A phenylalanine held out on a loop gives this target its most distinctive handhold: a flat, greasy ring with charged and polar neighbours on the same loop. The target is lactoylglutathione lyase from an Actinomycetes bacterium, possibly one domain of it, and the binder is a nanobody. Structures and outcomes alike are computed from modelled interfaces; nothing here has been measured.

Target sequence: MKPVGVQHVSIGVHDLAASITFYNLLGMTVDPSRPTFSVDGAWMQAGAQQVHLILTEKATPGLENHFAVIVDDLEACLNELGEQGVDAFRLNHVQGAGRQAFINDPSGNVIELNQPD
Starting nanobody: QVQLQESGGGLVQAGGSLRLSCTTSGLVSRILVMSWFRQAPGEEREFVGAILWALGLTDYADSVKGRFTISRDNAKNTFYLQMNSLKTEDTAVYYCAASLNIVGRKASTYDYWGQGTQVTVSS

Predicted complex (target, then binder):
Amino acid sequence: MKPVGVQHVSIGVHDLAASITFYNLLGMTVDPSRPTFSVDGAWMQAGAQQVHLILTEKATPGLENHFAVIVDDLEACLNELGEQGVDAFRLNHVQGAGRQAFINDPSGNVIELNQPD
Amino acid sequence: QVQLQESGGGLVQAGGSLRLSCTTSGLVSRILVMSWFRQAPGEEREFVGAILWALGLTDYADSVKGRFTISRDNAKNTFYLQMNSLKTEDTAVYYCAASLNIVGRKASTYDYWGQGTQVTVSS
């Protein structure tokens, strides 16, 4: 068995419209090819991978449960997010881990922004 | 509701060390970020350092890097600031603060505050 990559991550959200707006702010677009499922959701496109949003009332998991997105210029991304009222926790640069920062989505899901070395 | 209580402040000679504690209670499982701020007379609150609670990752102001260390004790719900190589300019009231959201260095983004503990560094 030889996986060739991650196709998507799936996360629970508490407000689908607000979440789509937030992930649009991160440069992700709705994939309109999502089939009709018994649960409301959206597929957000991030390069060749997706973030799948599932509408739920369940509590958001803790910080250990996060995903990272690759960004070309972390400082520029954080400045743009700051202009939109999104605050971030920046890490000191650790060689080999990339430049890292953390944000919340509207449901409290944790996202890492990673500028690789 | 989160309640925060600082302790461990006092008078110390320049070059000395001091350890501050912040005991947390209430909805502590909801805390995402804990931080230390300080305020000298006539100045605004200044960021000292923060920890991304569950991951143990830290961020420090340049003025304290290499001298101050943040740590935690999950069993005691306690958050520490170890201050080494103290300077007279470190004299301030030190506050612990907490947020239930991912936040950075701005004091206005923290929802919960302790009452503060005085640190005085004499020459």
């Amino acid at each position: 068995m030889k996986p060739v990559g991650v196709q998507h991550v799936s996360i629970g959200v508490h407000d689908l419209a607000a979440s789509i707006t937030f992930y649009n702010l991160l440069g992700m677009t709705v994939d309109p090819s999502r089939p009709t499922f018994s649960v409301d959701g959206a597929w957000m496109q991030a390069g060749a991978q997706q973030v799948h949003l599932i509408l739920t009332e369940k509590a958001t998991p803790g910080l250990e449960n996060h995903f990272a997105v690759i960004v070309d210029d972390l400082e520029a991304c954080l400045n743009e997010l700051g202009e939109q009222g999104v605050d971030a926790f920046r890490l000191n640069h650790v060689q080999g881990a990339g430049r890292q920062a953390f944000i919340n989505d509207p449901s409290g899901n944790v996202i890492e922004l990673n500028q690789p070395d | 509701q989160v309640q925060l209580q600082e302790s461990g402040g006092g008078l110390v000679q320049a070059g000395g060390s001091l350890r501050l504690s912040c005991t947390t209670s209430g909805l502590v499982s909801r805390i995402l970020v804990m931080s230390w701020f300080r305020q000298a007379p006539g100045e605004e609150r200044e960021f000292v350092g923060a920890i991304l609670w569950a991951l143990g990752l830290t961020d420090y102001a340049d003025s304290v890097k290499g001298r101050f260390t943040i740590s935690r004790d999950n069993a005691k719900n306690t958050f520490y600031l170890q201050m080494n190589s103290l300077k007279t300019e470190d004299t301030a009231v030190y506050y612990c603060a907490a947020s239930l959201n991912i936040v950075g260095r701005k004091a206005s983004t923290y929802d919960y505050w302790g009452q503060g503990t005085q640190v005085t560094v004499s020459s």

Numbering is sequential along each chain, not an antibody scheme. The phenylalanine is target F89, in a loop with D87, A88, R90, L91 and N92. Beside it lie a second loop, with L63, E64 and H66, and strands carrying F102, I103, N104, G108 and V110. In the starting model, binder V33, A50, L52, D59 and I102 all touch F89. L55 and L57 cover other greasy patches, and G104 in CDR3 pairs with the D87–A88 stretch through its backbone. This nanobody is the first template.

Round 1 combines A50F and L52G in CDR2 with V103I in CDR3. Together they are predicted to impair binding severely, and the template stays. Before the change, A50 rests on target F89, L52 spans L63, F89 and F102, and V103 makes only marginal contact. The model cannot place the variant reliably, so its new contacts are unknown. Losing leucine's bulk at 52 may contribute, but the three substitutions are not separated.

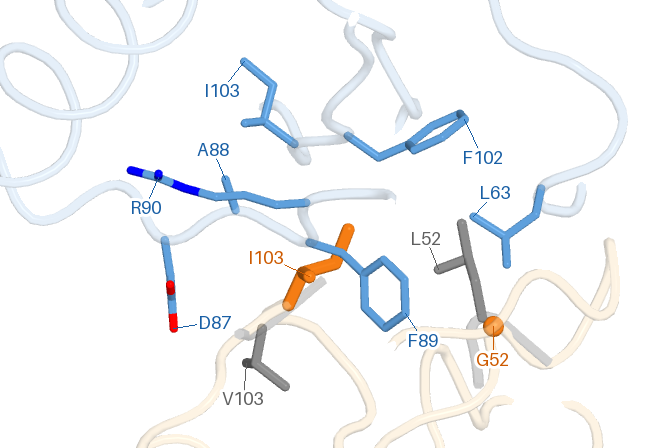
Close-up of L52G and V103I, with the variant laid onto the earlier design's pose, old side chains gray, new ones orange, and target residues L63, D87, A88, F89, R90, F102 and I103 blue. Only one of the repeated predictions is pictured each time, with dashes for its possible hydrogen bonds; only those that persist from model to model count as bonds in the text.

Round 2 makes one CDR3 substitution, G104V. Predicted binding is reduced, so the template is kept. G104 uses its backbone to hydrogen-bond target D87 and A88; V104 loses both bonds and lies against F89 instead. Binder N101 gains a hydrogen bond to target N104, yet the result is still worse. Probably the added side chain does not fit where the bare backbone did.

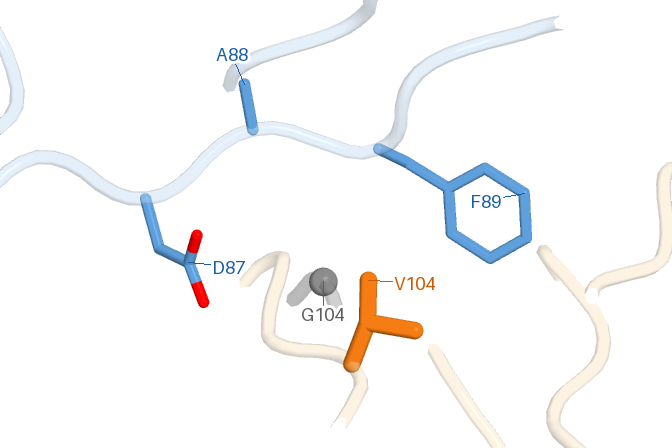
Close-up of G104V, with target residues D87, A88 and F89.

Round 3 is I102G, also in CDR3. The substitution is predicted to destabilize the complex strongly, and the template is unchanged. I102 nestles among target A88, F89, F102, I103 and N104, and its backbone hydrogen-bonds N104. With glycine, no reliable placement emerges. The likely reason is simple: glycine has no side chain to fill that greasy pocket.

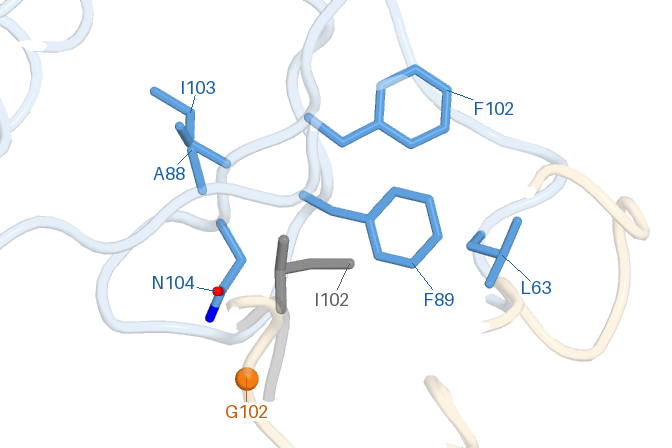
Close-up of I102G, with target residues L63, A88, F89, F102, I103 and N104.

Round 4 joins L52T and A54G in CDR2 to N101S in CDR3. Predicted binding is reduced, and the template carries on. T52 keeps target L63 and F89 but lets go of F102; G54 gives up L63; S101 stays as marginal as N101 was. Binder L32 also loses L63, while the backbone of T58 gains a hydrogen bond to N92. Less greasy surface is a plausible cause, though no single substitution can be blamed.

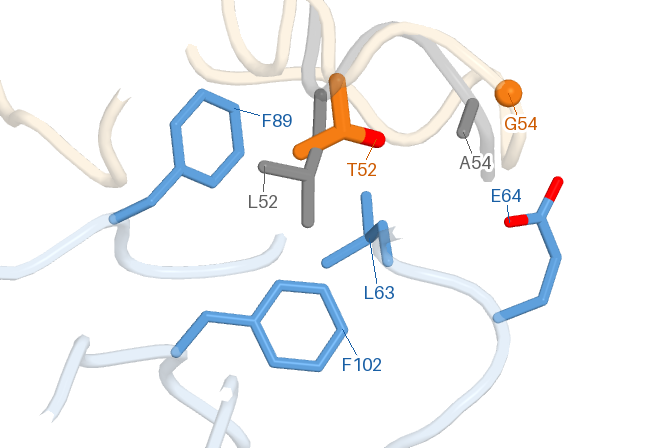
Close-up of L52T and A54G, with target residues L63, E64, F89 and F102.

Round 5 tests A50F and T58Y in CDR2 along with I102A in CDR3. The set is predicted to impair binding severely; the template stands. A50 sits on target F89, T58 only grazes the loop, and I102 fills its pocket between F89 and the strands. The variant has no dependable pose, so what replaces these contacts cannot be read. Alanine's smaller size at 102 may hurt, but the other two changes could share the blame.

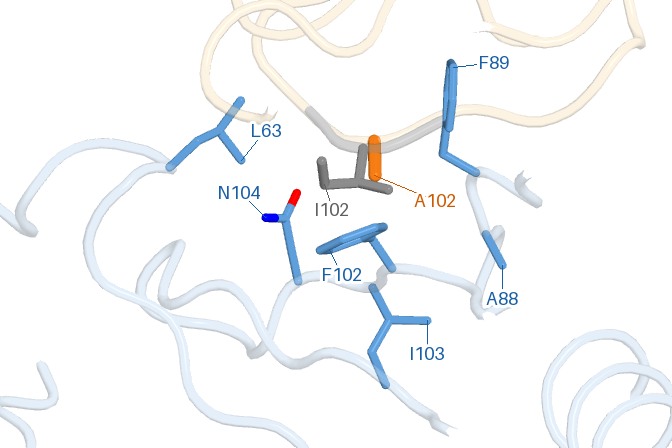
Close-up of I102A, with the variant laid onto the earlier design's pose and target residues L63, A88, F89, F102, I103 and N104.

Round 6 is A50Y alone, in CDR2. It is predicted to improve binding, and Y50 enters the template. Alanine merely touches target F89; tyrosine keeps that contact and its side chain hydrogen-bonds the backbone of R90. Nearby, binder D59 leaves F89 for L91 and gains hydrogen bonds to N92. An aromatic ring with a polar hydroxyl plausibly suits this mix of greasy and polar surface.

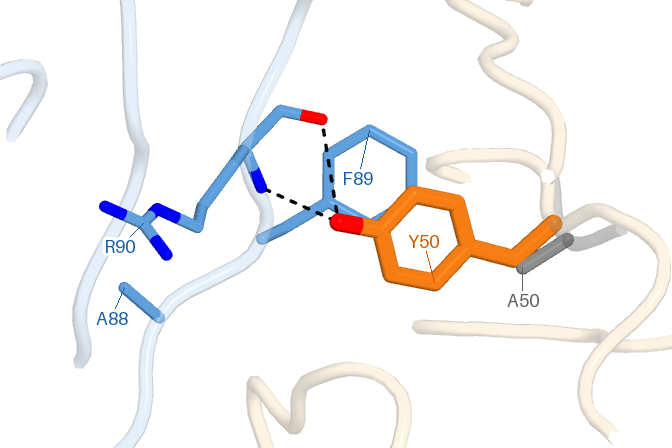
Close-up of A50Y, with target residues A88, F89 and R90.

Round 7 is A54S, at the CDR2 tip. Predicted binding is essentially unchanged, and the template is retained. A54 touches target L63 and E64; S54 keeps only L63, while binder K65 picks up a hydrogen bond to target N92. Serine is nearly as small as alanine, which may be why so little changes.

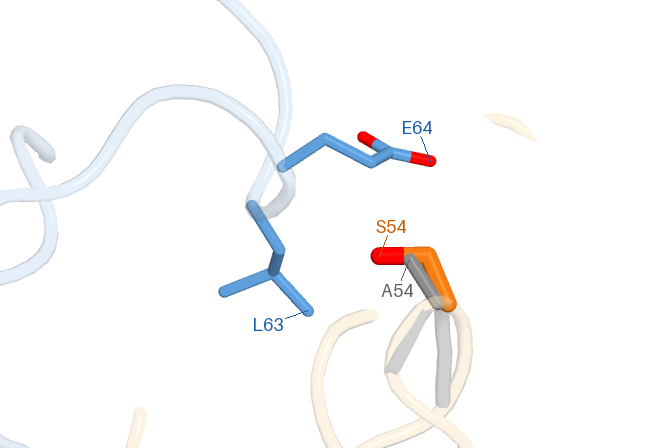
Close-up of A54S, with target residues L63 and E64.

Round 8 is T58V, near the end of CDR2. The predicted effect is neutral, so the template stays as it is. Threonine and valine both make only slight contact with target L91. With similar sizes and little contact to alter, a flat result is unsurprising.

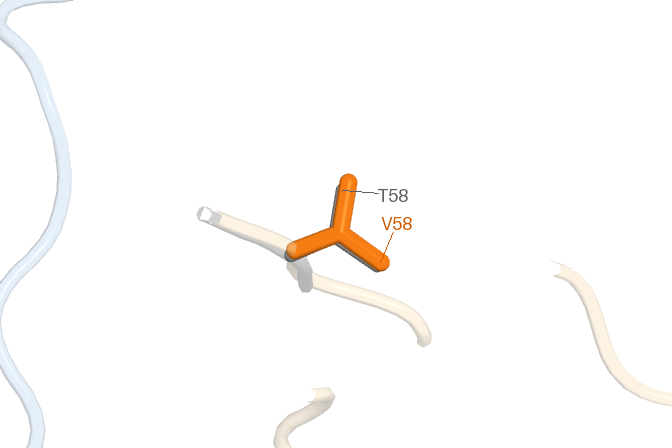
Close-up of T58V, where no target residue is close enough to be drawn.

Round 9 is Y50E, at the CDR2 position facing target F89. It is predicted to destabilize the complex strongly, and Y50 remains in the template. The tyrosine lies on F89 and hydrogen-bonds the backbone of R90; with glutamate the model finds no trustworthy pose. A negative charge against an aromatic ring is a likely penalty.

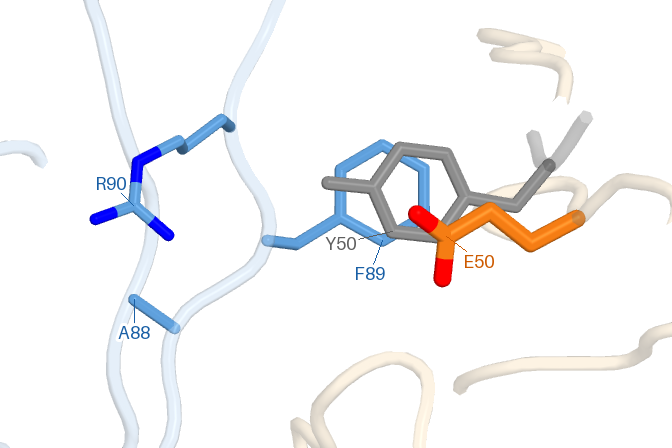
Close-up of Y50E, with target residues A88, F89 and R90.

Round 10 is I102V in CDR3, a trim of one carbon. Predicted binding is reduced, and isoleucine stays. V102 still touches target F89, F102, I103 and N104 and keeps the backbone hydrogen bond to N104, but it no longer reaches A88 or V110. A new hydrogen bond from binder K65 to N92 accompanies the loss. The shorter side chain probably leaves the pocket less well filled.

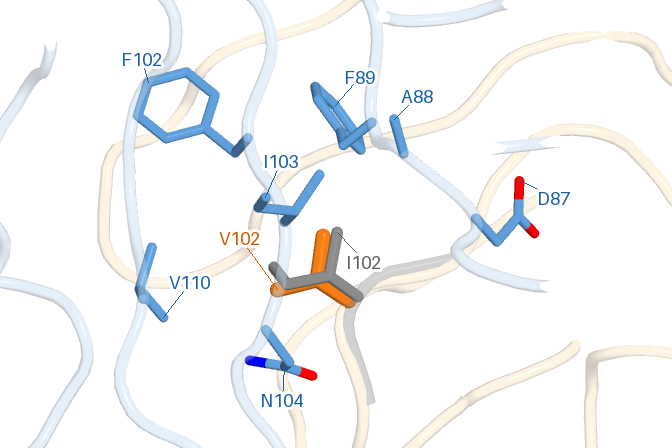
Close-up of I102V, with target residues D87, A88, F89, F102, I103, N104 and V110.

Round 11 is L55F, in the CDR2 loop. The substitution is predicted to impair binding severely, and the template is unchanged. The contacts do not explain this: F55 keeps target L63, E64 and F102 and even adds H66. The larger, rigid ring may fit at a cost that a contact list does not show.

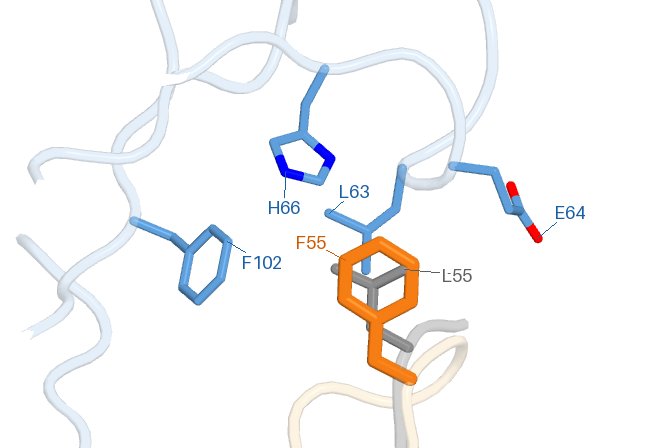
Close-up of L55F, with target residues L63, E64, H66 and F102.

Round 12 is L32Q, in CDR1. It is predicted to stabilize the complex, and Q32 joins the template. Leucine rests on target L63; glutamine keeps that contact and adds a hydrogen bond to N104. Binder A54 loses its touch on E64. A polar side chain probably suits the polar asparagine better than leucine does.

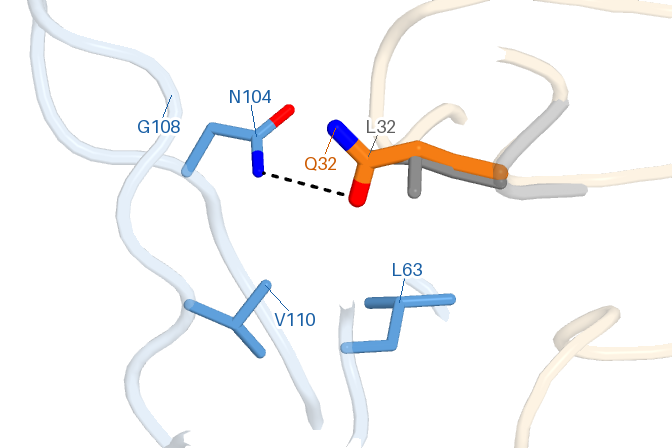
Close-up of L32Q, with target residues L63, N104, G108 and V110.

Round 13 is D59L, at the end of CDR2. Predicted binding is reduced, and the aspartate stays. D59 touches target L91 and N92 and hydrogen-bonds N92, including its backbone. L59 keeps the touch but loses the hydrogen bonds, which a hydrocarbon side chain cannot make; that is the likeliest cause. Elsewhere, binder A54 regains E64 and I102 loses V110.

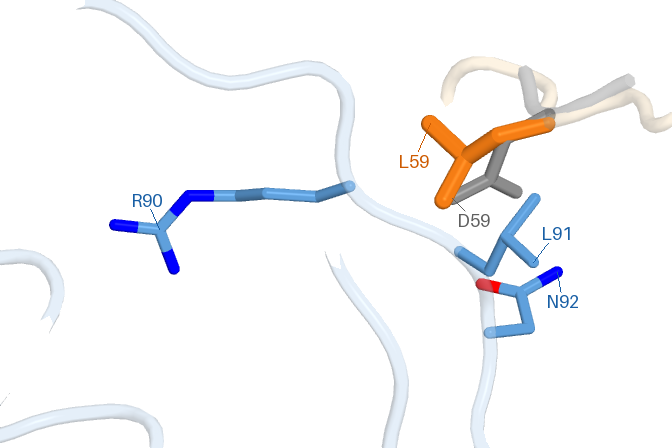
Close-up of D59L, with target residues R90, L91 and N92.

Round 14 combines Y50A and I51A in CDR2 with N101T in CDR3. Together they are predicted to improve binding, and all three enter the template. A50 still touches target F89 but lacks tyrosine's hydrogen bond to R90; A51 and T101 remain marginal, like their predecessors. D59 moves back onto F89 and keeps one hydrogen bond to N92, which also gains one from the backbone of binder Y60. The contacts do not clearly account for the improvement, and no round separates the three changes.

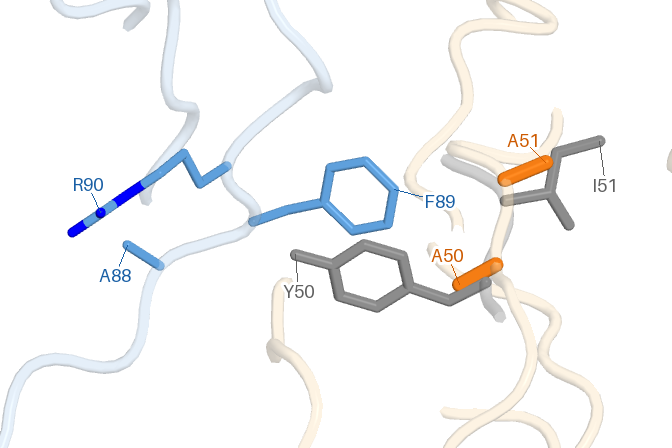
Close-up of Y50A and I51A, with target residues A88, F89 and R90.

Round 15 is L57I, in CDR2. It is predicted to destabilize the complex strongly, and leucine is kept. I57 still touches target L91 and F102, as L57 does, but the hydrogen bonds from binder D59 and Y60 to N92 disappear. Isoleucine is the same size but branches nearer the backbone, which may disturb these neighbours.

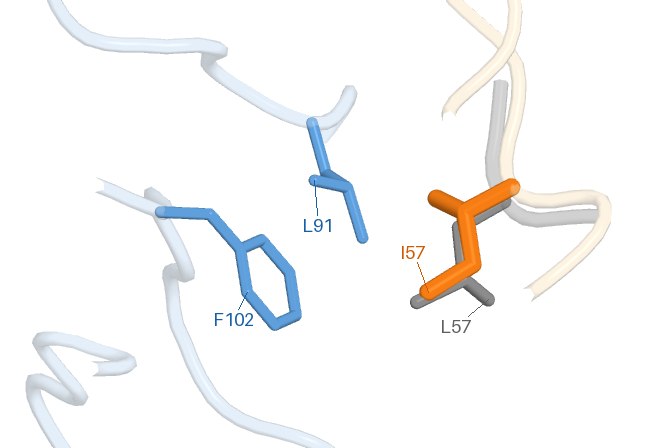
Close-up of L57I, with target residues L91 and F102.

Round 16 brings together L57T in CDR2 with I102Y and G104S in CDR3. Predicted binding is greatly reduced, and the template holds. T57 gains hydrogen bonds to target N92 but drops F102. Y102 gives up most of the greasy pocket for N104 and G108, and S104 trades its backbone pairing with A88 for a hydrogen bond to D87. The whole binder shifts, and Q32 loses N104. Tyrosine may be too bulky for the pocket, but the three effects cannot be untangled.

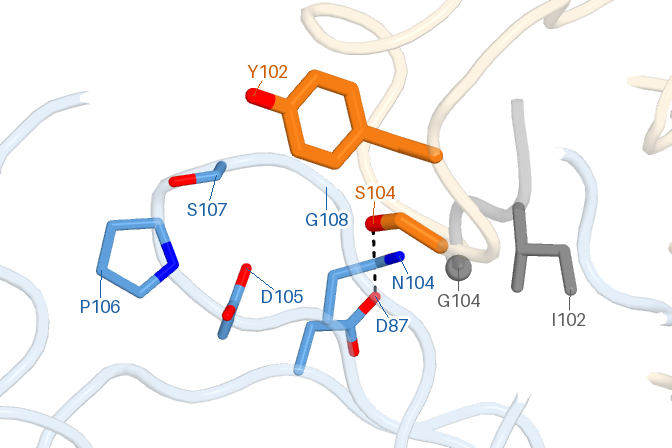
Close-up of I102Y and G104S, with the old binder laid onto the new pose and target residues D87, N104, D105, P106, S107 and G108.

Round 17 is G104F, in CDR3. The substitution is predicted to impair binding severely, so glycine stays. F104 gains contact with target F89 and R90 but loses the backbone pairing with A88. Hydrogen bonds from binder D59 and Y60 to N92 go too, as does I102's touch on L63. The large ring probably pushes the loop out of place.

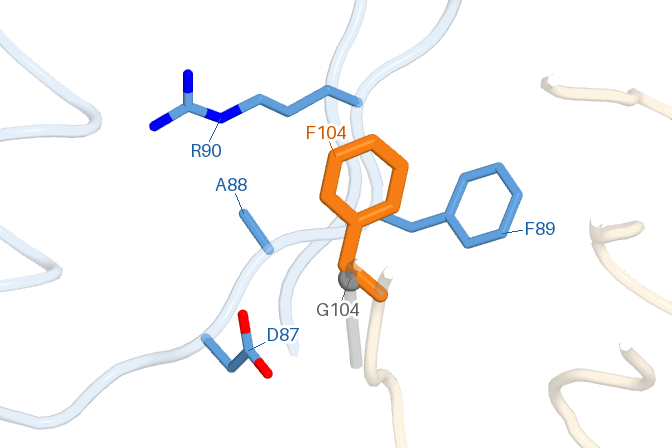
Close-up of G104F, with target residues D87, A88, F89 and R90.

Round 18 sets Q32L in CDR1 beside A51I and L57I in CDR2. The trio is predicted to destabilize the complex strongly, and the template is untouched. L32 loses both target L63 and the hydrogen bond to N104; I51 is as marginal as A51; I57 keeps L91 but not F102. The bonds from D59 and Y60 to N92 vanish again. Losing glutamine's polar group may add to the harm, though the substitutions are not separated here.

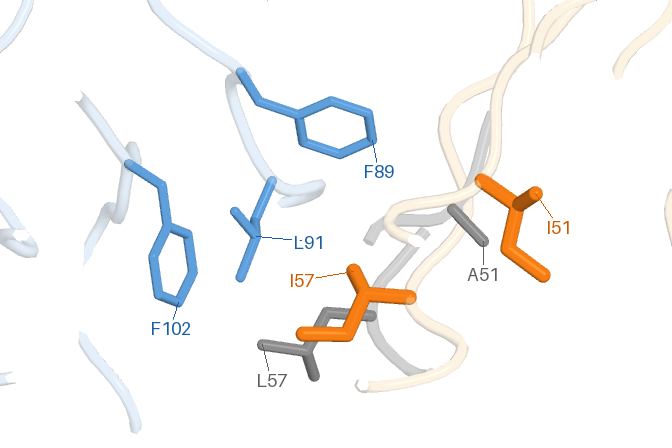
Close-up of A51I and L57I, with target residues F89, L91 and F102.

The best design is therefore the template set in round 14. It differs from the starting nanobody by L32Q, I51A and N101T, and its predicted binding is much better.

Best design: QVQLQESGGGLVQAGGSLRLSCTTSGLVSRIQVMSWFRQAPGEEREFVGAALWALGLTDYADSVKGRFTISRDNAKNTFYLQMNSLKTEDTAVYYCAASLTIVGRKASTYDYWGQGTQVTVSS

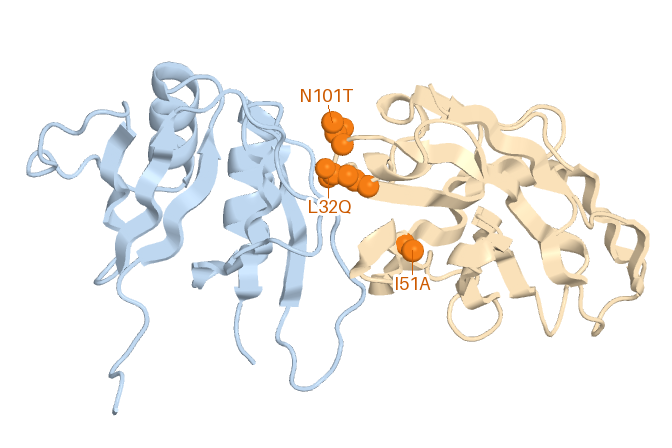
The whole final complex, with the target pale blue, the binder pale orange, and the side chains that differ from the start shown as orange spheres.

What does this target want from a binder? The predictions favor a greasy core around target F89, L63 and F102, edged by hydrogen bonds to N92 and N104. Position 102 carries much of it and favors isoleucine: valine and glycine each do worse alone, and alanine and tyrosine appear only in failing combinations. Position 104 favors glycine, whose backbone pairs with A88; valine and phenylalanine both fail alone, and serine fails in company.

In CDR2, leucine is favored at 55 over phenylalanine and at 57 over isoleucine, so shape matters as well as greasiness. Leucine at 52 is probably useful too, but its replacements were only tried alongside other changes. Aspartate at 59 is favored over leucine, consistent with its hydrogen bonds to N92, and glutamine at 32 over leucine, consistent with its bond to N104.

Position 50 is subtler. Tyrosine beats alanine in one background, yet alanine returns within an improving trio, so neither is a firm rule; glutamate is best avoided. Positions 54 and 58 look forgiving, at least toward serine and valine respectively. The benefit of alanine at 51 and threonine at 101 remains tied to their shared round. Overall, the predictions favor keeping the greasy side chains that already fit, placing polar groups where an asparagine can meet them, and avoiding bulk at 104 or negative charge at 50.